The target is holo-[acyl-carrier-protein] synthase from Deltaproteobacteria bacterium ADurb.BinA179, a type of enzyme that activates acyl carrier protein by attaching its phosphopantetheine arm. The binding site combines a helical surface, where basic and hydrophobic side chains mix, with a neighboring loop.

Target sequence: MIIGVGIDIVDAGRISALLNKHGERFQQRVFTREEILYCRRMRDPSLHFSARFAAKEAAAKALGTGFSKGIRFIDIEVSHTGGTPKILFHNRARRIADDLGVSTAHVSISHEHLMAVAIVILEKIP

The binder is a 123-residue nanobody, numbered sequentially along its chain rather than by an antibody scheme.

Starting sequence: QVQLVESGGGLVQAGGSLRLSCAASESLSDIYSMGWFRQAPGPEREFVATIRWSDGLTYYRNSVKGRFTISRDNAKNTVYLQMNNMKPEDTAVYYCAASDLPYTDLAEEYDYWGQGTQVTVSS

Folding the sequences together gives this model.
């Protein structure tokens, strides 16, 4: 049963501007250590940061909260294990997902050099 | 550096209204959001309301939703908190806050703070 859907589109230029102006302060506020390590290995790090930002926003929308109720950006992690992106919920985001009965979180990401889009679908298995 | 100046606090009777203002000293083009927190005697600062600067998306603490309205005036670099149907439990020092990074409703994620303005609601 689908219990939440979220979609978000991000201007990569906006993310690049935040990276340039605030550097590690922006990265550490928004991304987990694992996300930072992954994105910084890529040929175009700002595009990969943009994709993760879109996925985090989409996941927060799918939970029905946005980034409220004490959910931090780092509480929603995009994992790249196995070449397929996955959503990991931590701390308060995990508690909210568990309360909703989320068993599976699906994510799909697409990007061009100017934009990133992500969709997240939260599923409850009876 | 952004400096925040609050105004509009004071004494109001229960059921009354107040409007708080918070003016920023500099351009808000780099500000991600502005919001209001409050601190009653004892507990920590609690989230009241926030507004995302780029598109006006708002969030409210549940206990004030429907009574309080946050709004902005981009041309004046100002955020407002309209407080209606006030209750004695709304008595607190109200702080304006701003962040230049993506944030949540957690006070620790706000980078700039005003001096606070006292709001007192009498029975």

At the start, the binder's CDR3 makes most of the contacts, reaching the target's H22, R25, F26, R29 and the loop from F67 to R72. All structures and binding changes here are computed, and none is measured.

## Design 1: D100E+L101D

D100E+L101D is predicted to weaken binding greatly. In the starting CDR3, D100 forms a salt bridge with the target's R25, while L101 rests against H22, R25, F26 and R29. The variant has no reliable docked structure. Putting a charge against F26 may be costly, but the two substitutions cannot be separated here.

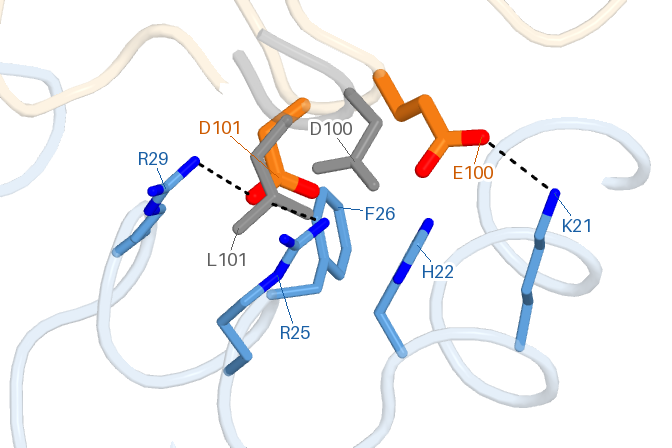
D100E+L101D near the target's H22, R25, F26 and R29, with old side chains in gray, new ones in orange and target residues in blue. Each close-up shows one of several predicted models, with close polar atoms joined by dashes; some don't hold up in repeat predictions, and the text doesn't count them.

## Design 2: L101E

Under L101E, predicted binding is much worse, and the model again cannot place the binder with confidence. An acid might seem a natural partner for the target's R25 and R29. However, leucine probably serves to cover F26 and the nonpolar stems of those arginines, a job that suits a carboxylate poorly.

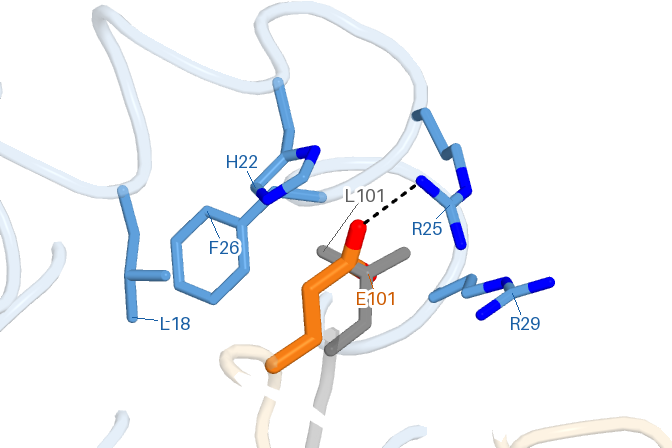
L101E beside the target's L18, H22, R25, F26 and R29.

## Design 3: Y103P+T104Y

With Y103P+T104Y, the binder is expected to bind about as before. Position 103 only grazes the target, as either tyrosine or proline. T104 lies against the target's F67, I71 and R72, whereas Y104 keeps only F67. The larger ring finds no new partner, and the starting design remains the running best.

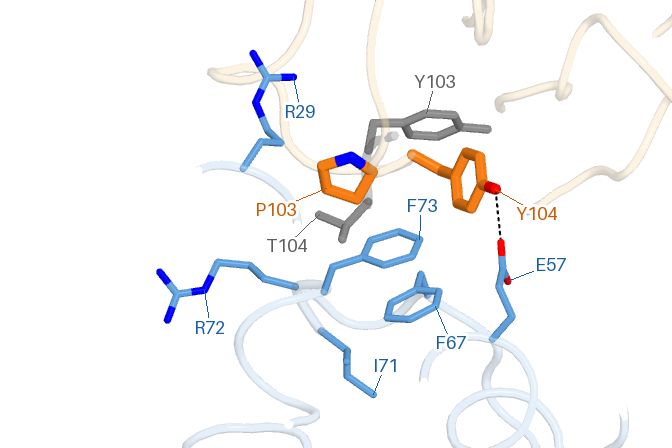
Y103P+T104Y with the target's R29, F67, I71, R72 and F73.

## Design 4: D105L+L106I

D105L+L106I weakens predicted binding and leaves the binding mode uncertain. The binder's D105 hydrogen-bonds to the backbone of the target's K69 and G70, and L106 sits against G70 and R72. A leucine side chain cannot make hydrogen bonds, so D105L is the likelier culprit, though it is not tested alone.

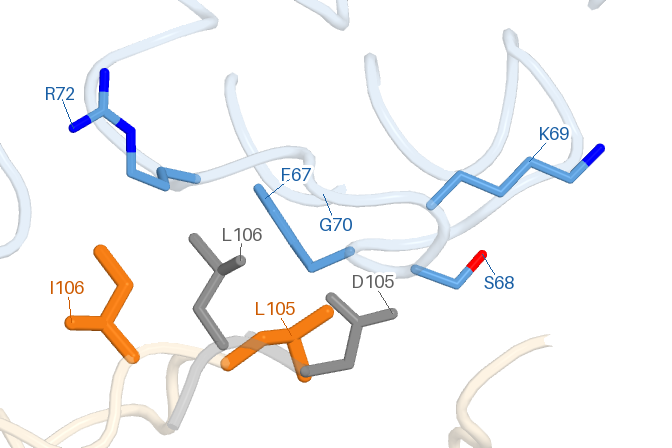
D105L+L106I along the target's F67, S68, K69, G70 and R72.

## Design 5: S54F+L101I

Under S54F+L101I, modelled binding is much better. In CDR2, S54 hardly reaches the target's R14, but phenylalanine settles against it, a favorable pairing of aromatic ring and arginine. I101 keeps leucine's partners and its hydrophobic character.

Elsewhere, the binder's Y32 and P102 gain contact with the target's L18, and T104 with F73. This suggests a snugger fit overall, although neither substitution can take sole credit. Both carry forward in the new running best.

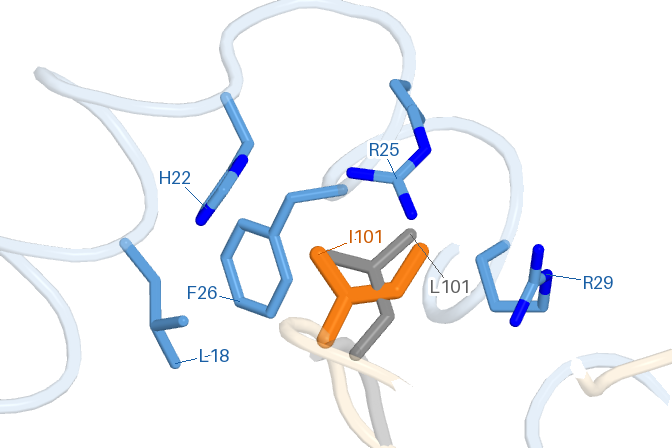
L101I among the target's L18, H22, R25, F26 and R29.

## Design 6: D100F+E109D

With D100F+E109D, the binder is predicted to bind far less tightly. F100 lies against the target's H22 and R25 but gives up aspartate's salt bridge to R25 and the backbone hydrogen bond to H22. The shorter D109 retains a backbone hydrogen bond to R29 without packing against it. The recently gained P102 and T104 contacts also disappear, so the loop may be sitting less well, despite a new contact from Y32 to the target's F53.

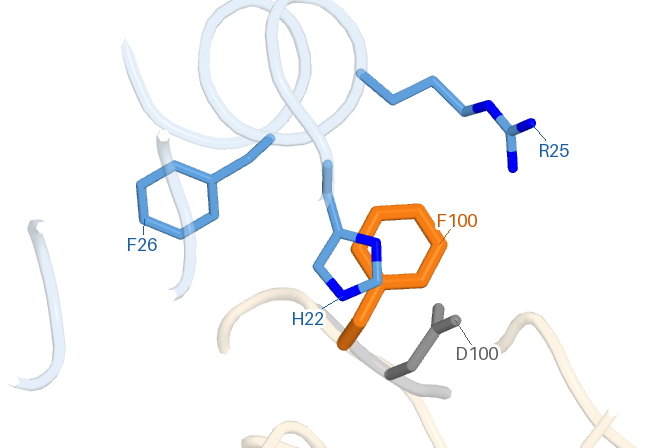
D100F next to the target's H22, R25 and F26.

## Design 7: Y59R+L106I

Y59R+L106I improves predicted binding. In CDR2, Y59 rests on the target's G66, while the long, flexible arginine that replaces it hydrogen-bonds to the backbone of F67. I106 touches G70 and R72, just as leucine does. The new bond is a plausible source of the gain, but a better fit from isoleucine could also contribute. Both substitutions join the running best.

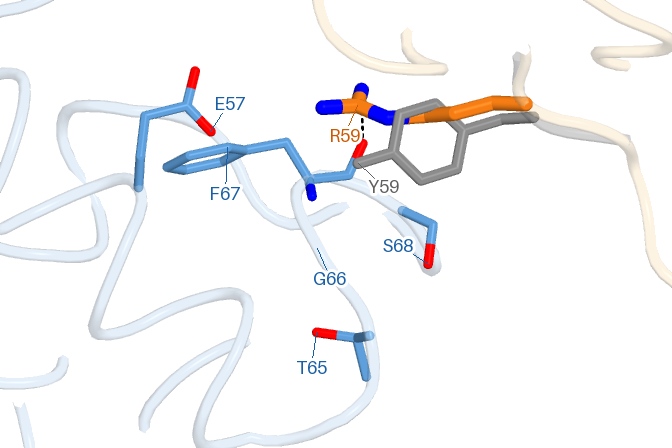
Y59R near the target's E57, T65, G66, F67 and S68.

## Design 8: Y103A

Under Y103A, computed binding is better. Tyrosine only brushes the target's F67 and F73, and alanine only brushes R29 and F73. Next door, however, the backbone of the binder's P102 gains a hydrogen bond to R29, while D111 loses its salt bridge to that arginine. Removing an underused ring may let CDR3 settle differently around R29. Y103A is added to the running best.

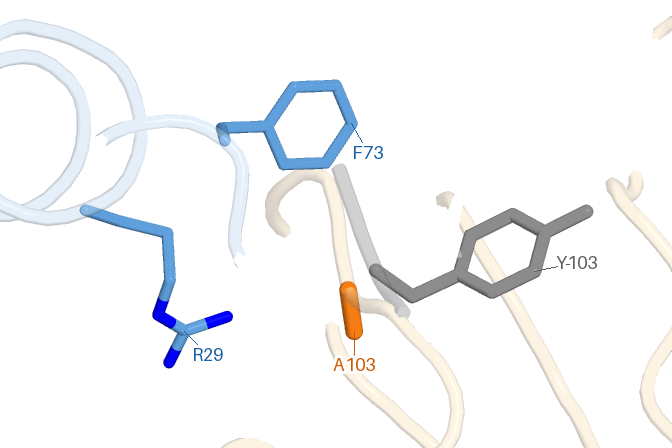
Y103A with the target's R29 and F73.

## Design 9: A103D

With A103D, the binder should bind much as before, according to the model. Aspartate makes the same glancing contacts with the target's R29 and F73 and forms no salt bridge. The binder's D30 gains packing on K21 as Y32 loses it on L18. Position 103 seems peripheral enough to tolerate a charge, and alanine stays.

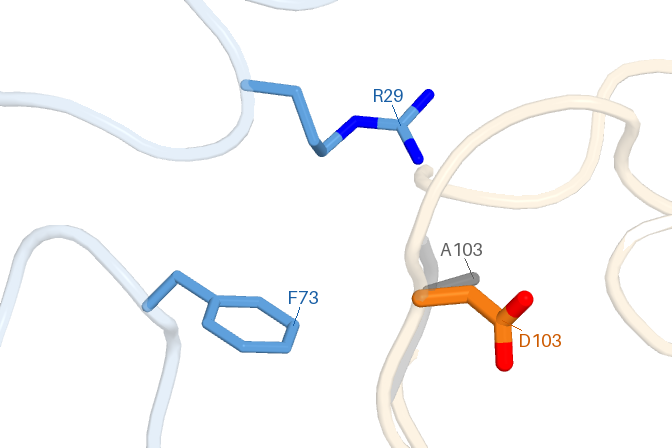
A103D beside the target's R29 and F73.

## Design 10: D100Q

D100Q has essentially no effect on predicted binding. Glutamine stays against the target's H22, but the backbone hydrogen bond there and the salt bridge to R25 are gone, while the binder's D30 gains packing on K21. The charge at position 100 therefore looks dispensable, at least with a polar replacement. The running best keeps D100.

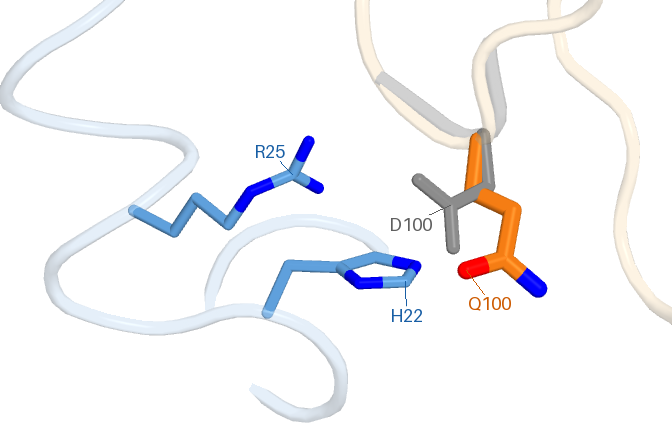
D100Q near the target's H22 and R25.

## Design 11: E109D

Under E109D, predicted binding is about the same. Aspartate preserves the packing and backbone hydrogen bond with the target's R29 and adds a salt bridge to it. The binder's D111 also pairs with R29, and D105 gains a backbone bond to F67. These additions bring no clear benefit, so E109 stays. The result points toward D100F as the problem in design 6, although the background has since changed.

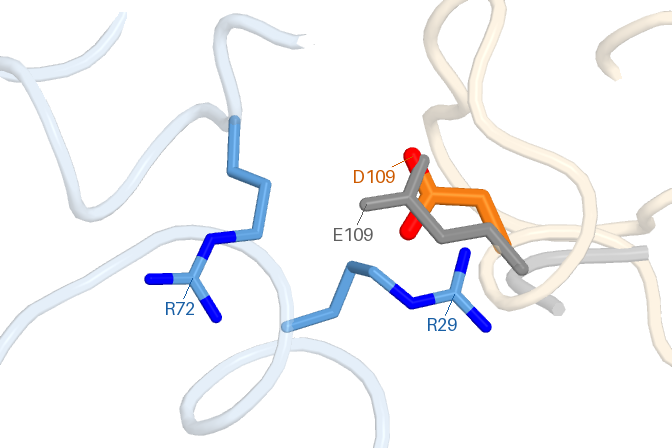
E109D with the target's R29 and R72.

## Design 12: Y32I

With Y32I, the binder is expected to bind less tightly. Both residues at this CDR1 position lean on the target's L18, so the contacts do not explain the loss. Tyrosine's broad ring may cover that surface better or help support the binder's own loops.

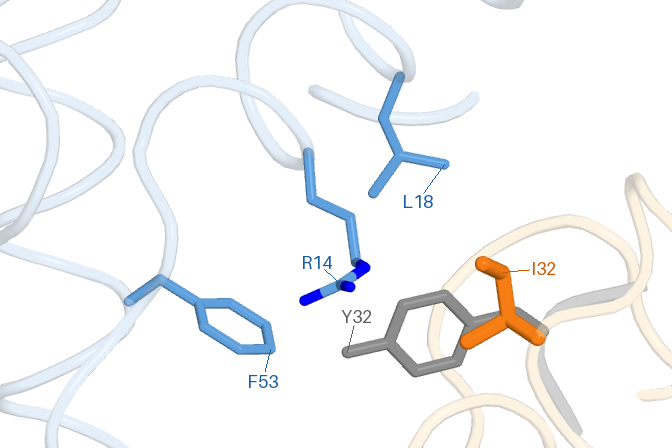
Y32I near the target's R14, L18 and F53.

## Design 13: T104D+I106L

T104D+I106L weakens predicted binding. T104 touches the target's F67 and F73, but aspartate keeps only F67, and the restored L106 still meets G70 and R72. Between them, the binder's D105 loses its hydrogen bonds to the K69 and G70 backbone. New polar contacts, from S29 to the target's K21 and from D111 to R29, do not make up the difference. A charge beside aromatic rings may unsettle this stretch, though the return to leucine could share the blame.

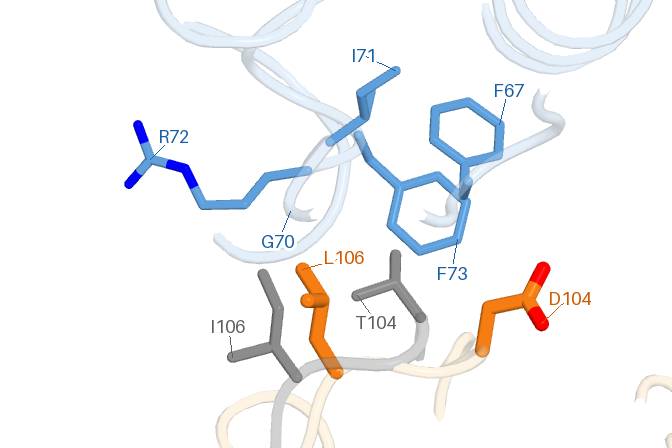
T104D+I106L against the target's F67, G70, I71, R72 and F73.

## Design 14: P102L+D105Q

Under P102L+D105Q, modelled binding is far worse. P102 nestles among the target's L18, F26, V30, F53 and F73, with its backbone bonded to R29. Leucine touches only R29 and F73, despite being hydrophobic too. Q105 hydrogen-bonds to F67 and S68 in place of K69 and G70. Both the hydrophobic packing and the grip on the target's loop change, and either could account for the drop.

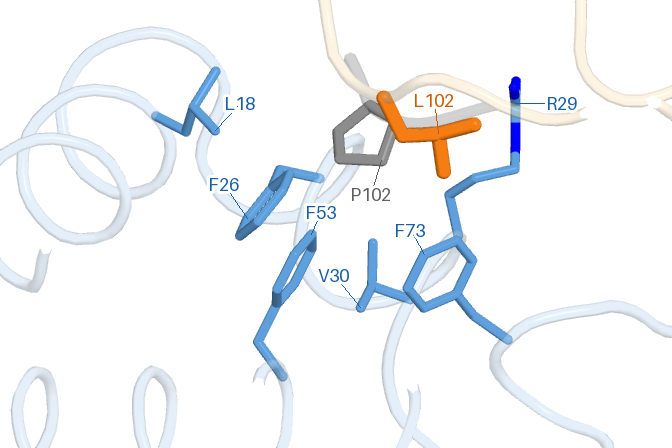
P102L among the target's L18, F26, R29, V30, F53 and F73.

## Design 15: T104I+D111Y

With T104I+D111Y, the binder is predicted to bind much more weakly, and no dependable complex emerges. Isoleucine removes the hydroxyl and adds bulk where T104 meets the target's F67 and F73. Tyrosine replaces D111's salt bridge to R25 with a large neutral ring. Without a trustworthy structure, the cause remains open.

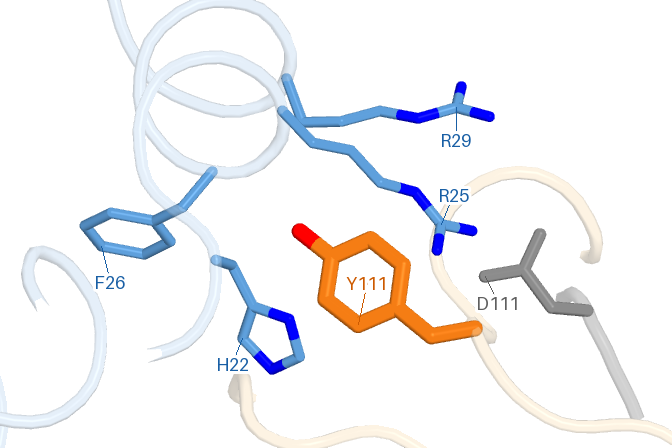
D111Y near the target's H22, R25, F26 and R29.

## Design 16: D111N

D111N leaves predicted binding roughly unchanged. Asparagine has aspartate's size without its charge, and the salt bridge to the target's R25 fades to a light touch. Losing that bridge is thus unlikely to explain design 15 by itself, which leaves tyrosine's bulk or T104I as suspects. The running best keeps D111.

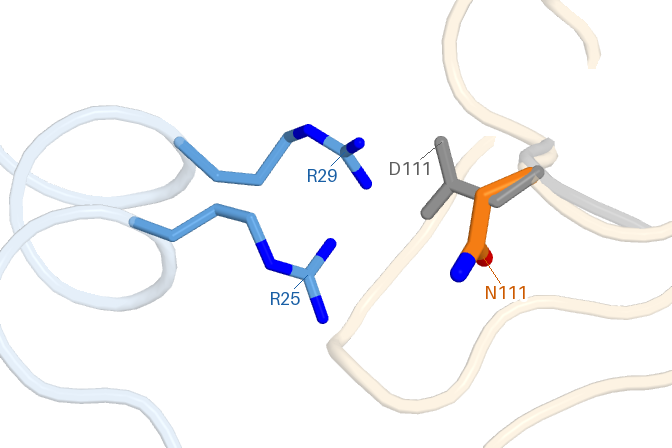
D111N beside the target's R25 and R29.

## Design 17: P102Y+D105Q

Under P102Y+D105Q, computed binding is much worse. Tyrosine keeps the target's F26, V30, F53 and F73 and hydrogen-bonds to E57, but loses L18 and the backbone bond to R29. Q105 only skims F67 and S68, with no bonds to K69 or G70. The binder's I101 also slips off F26, though D111 regains its bridge to R29. Proline's compact, rigid ring may be hard to replace, but both proline variants include D105Q, so its role is not isolated.

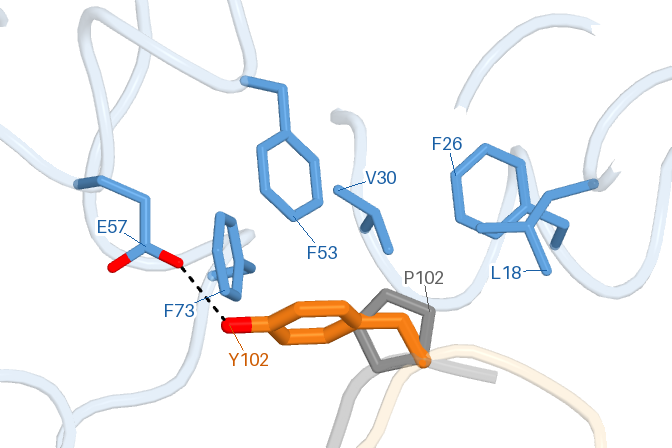
P102Y among the target's L18, F26, V30, F53, E57 and F73.

## What the target wants

The best design overall is design 8, which carries S54F, Y59R, L101I, Y103A and L106I. It has a confidently modelled interface and is predicted to bind far better than the starting nanobody.

Final sequence: QVQLVESGGGLVQAGGSLRLSCAASESLSDIYSMGWFRQAPGPEREFVATIRWFDGLTRYRNSVKGRFTISRDNAKNTVYLQMNNMKPEDTAVYYCAASDIPATDIAEEYDYWGQGTQVTVSS

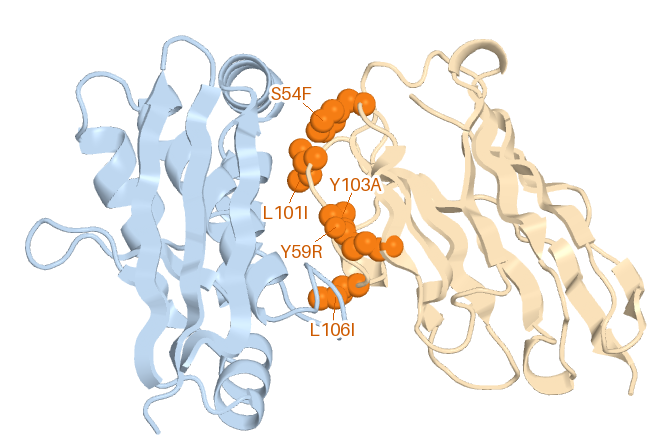
The final complex, with the target in pale blue, the binder in pale orange and side chains that differ from the start as orange spheres.

The predictions favor a hydrophobic center in CDR3, with I101 against the target's F26 and its flanking arginines, and P102 in the patch formed by L18, F26, V30, F53 and F73. Along the target's loop, they favor T104 by F67, D105 bonded to the K69 and G70 backbone, and an aliphatic residue at 106. Around this center, the preferred design has aromatic Y32 on the target's L18, aromatic F54 on R14, and R59 reaching F67. At 103, a small side chain does better than tyrosine. Support for 54, 59, 102 and 104 to 106 comes only from paired substitutions.

Individual salt bridges to the target's R25 and R29 appear to matter less, since binder positions 100, 109 and 111 each tolerate a polar substitution. The predictions argue against an acid at 101, isoleucine at 32 and probably phenylalanine at 100. They also disfavor combinations that enlarge P102 or break D105's hold on the target's backbone.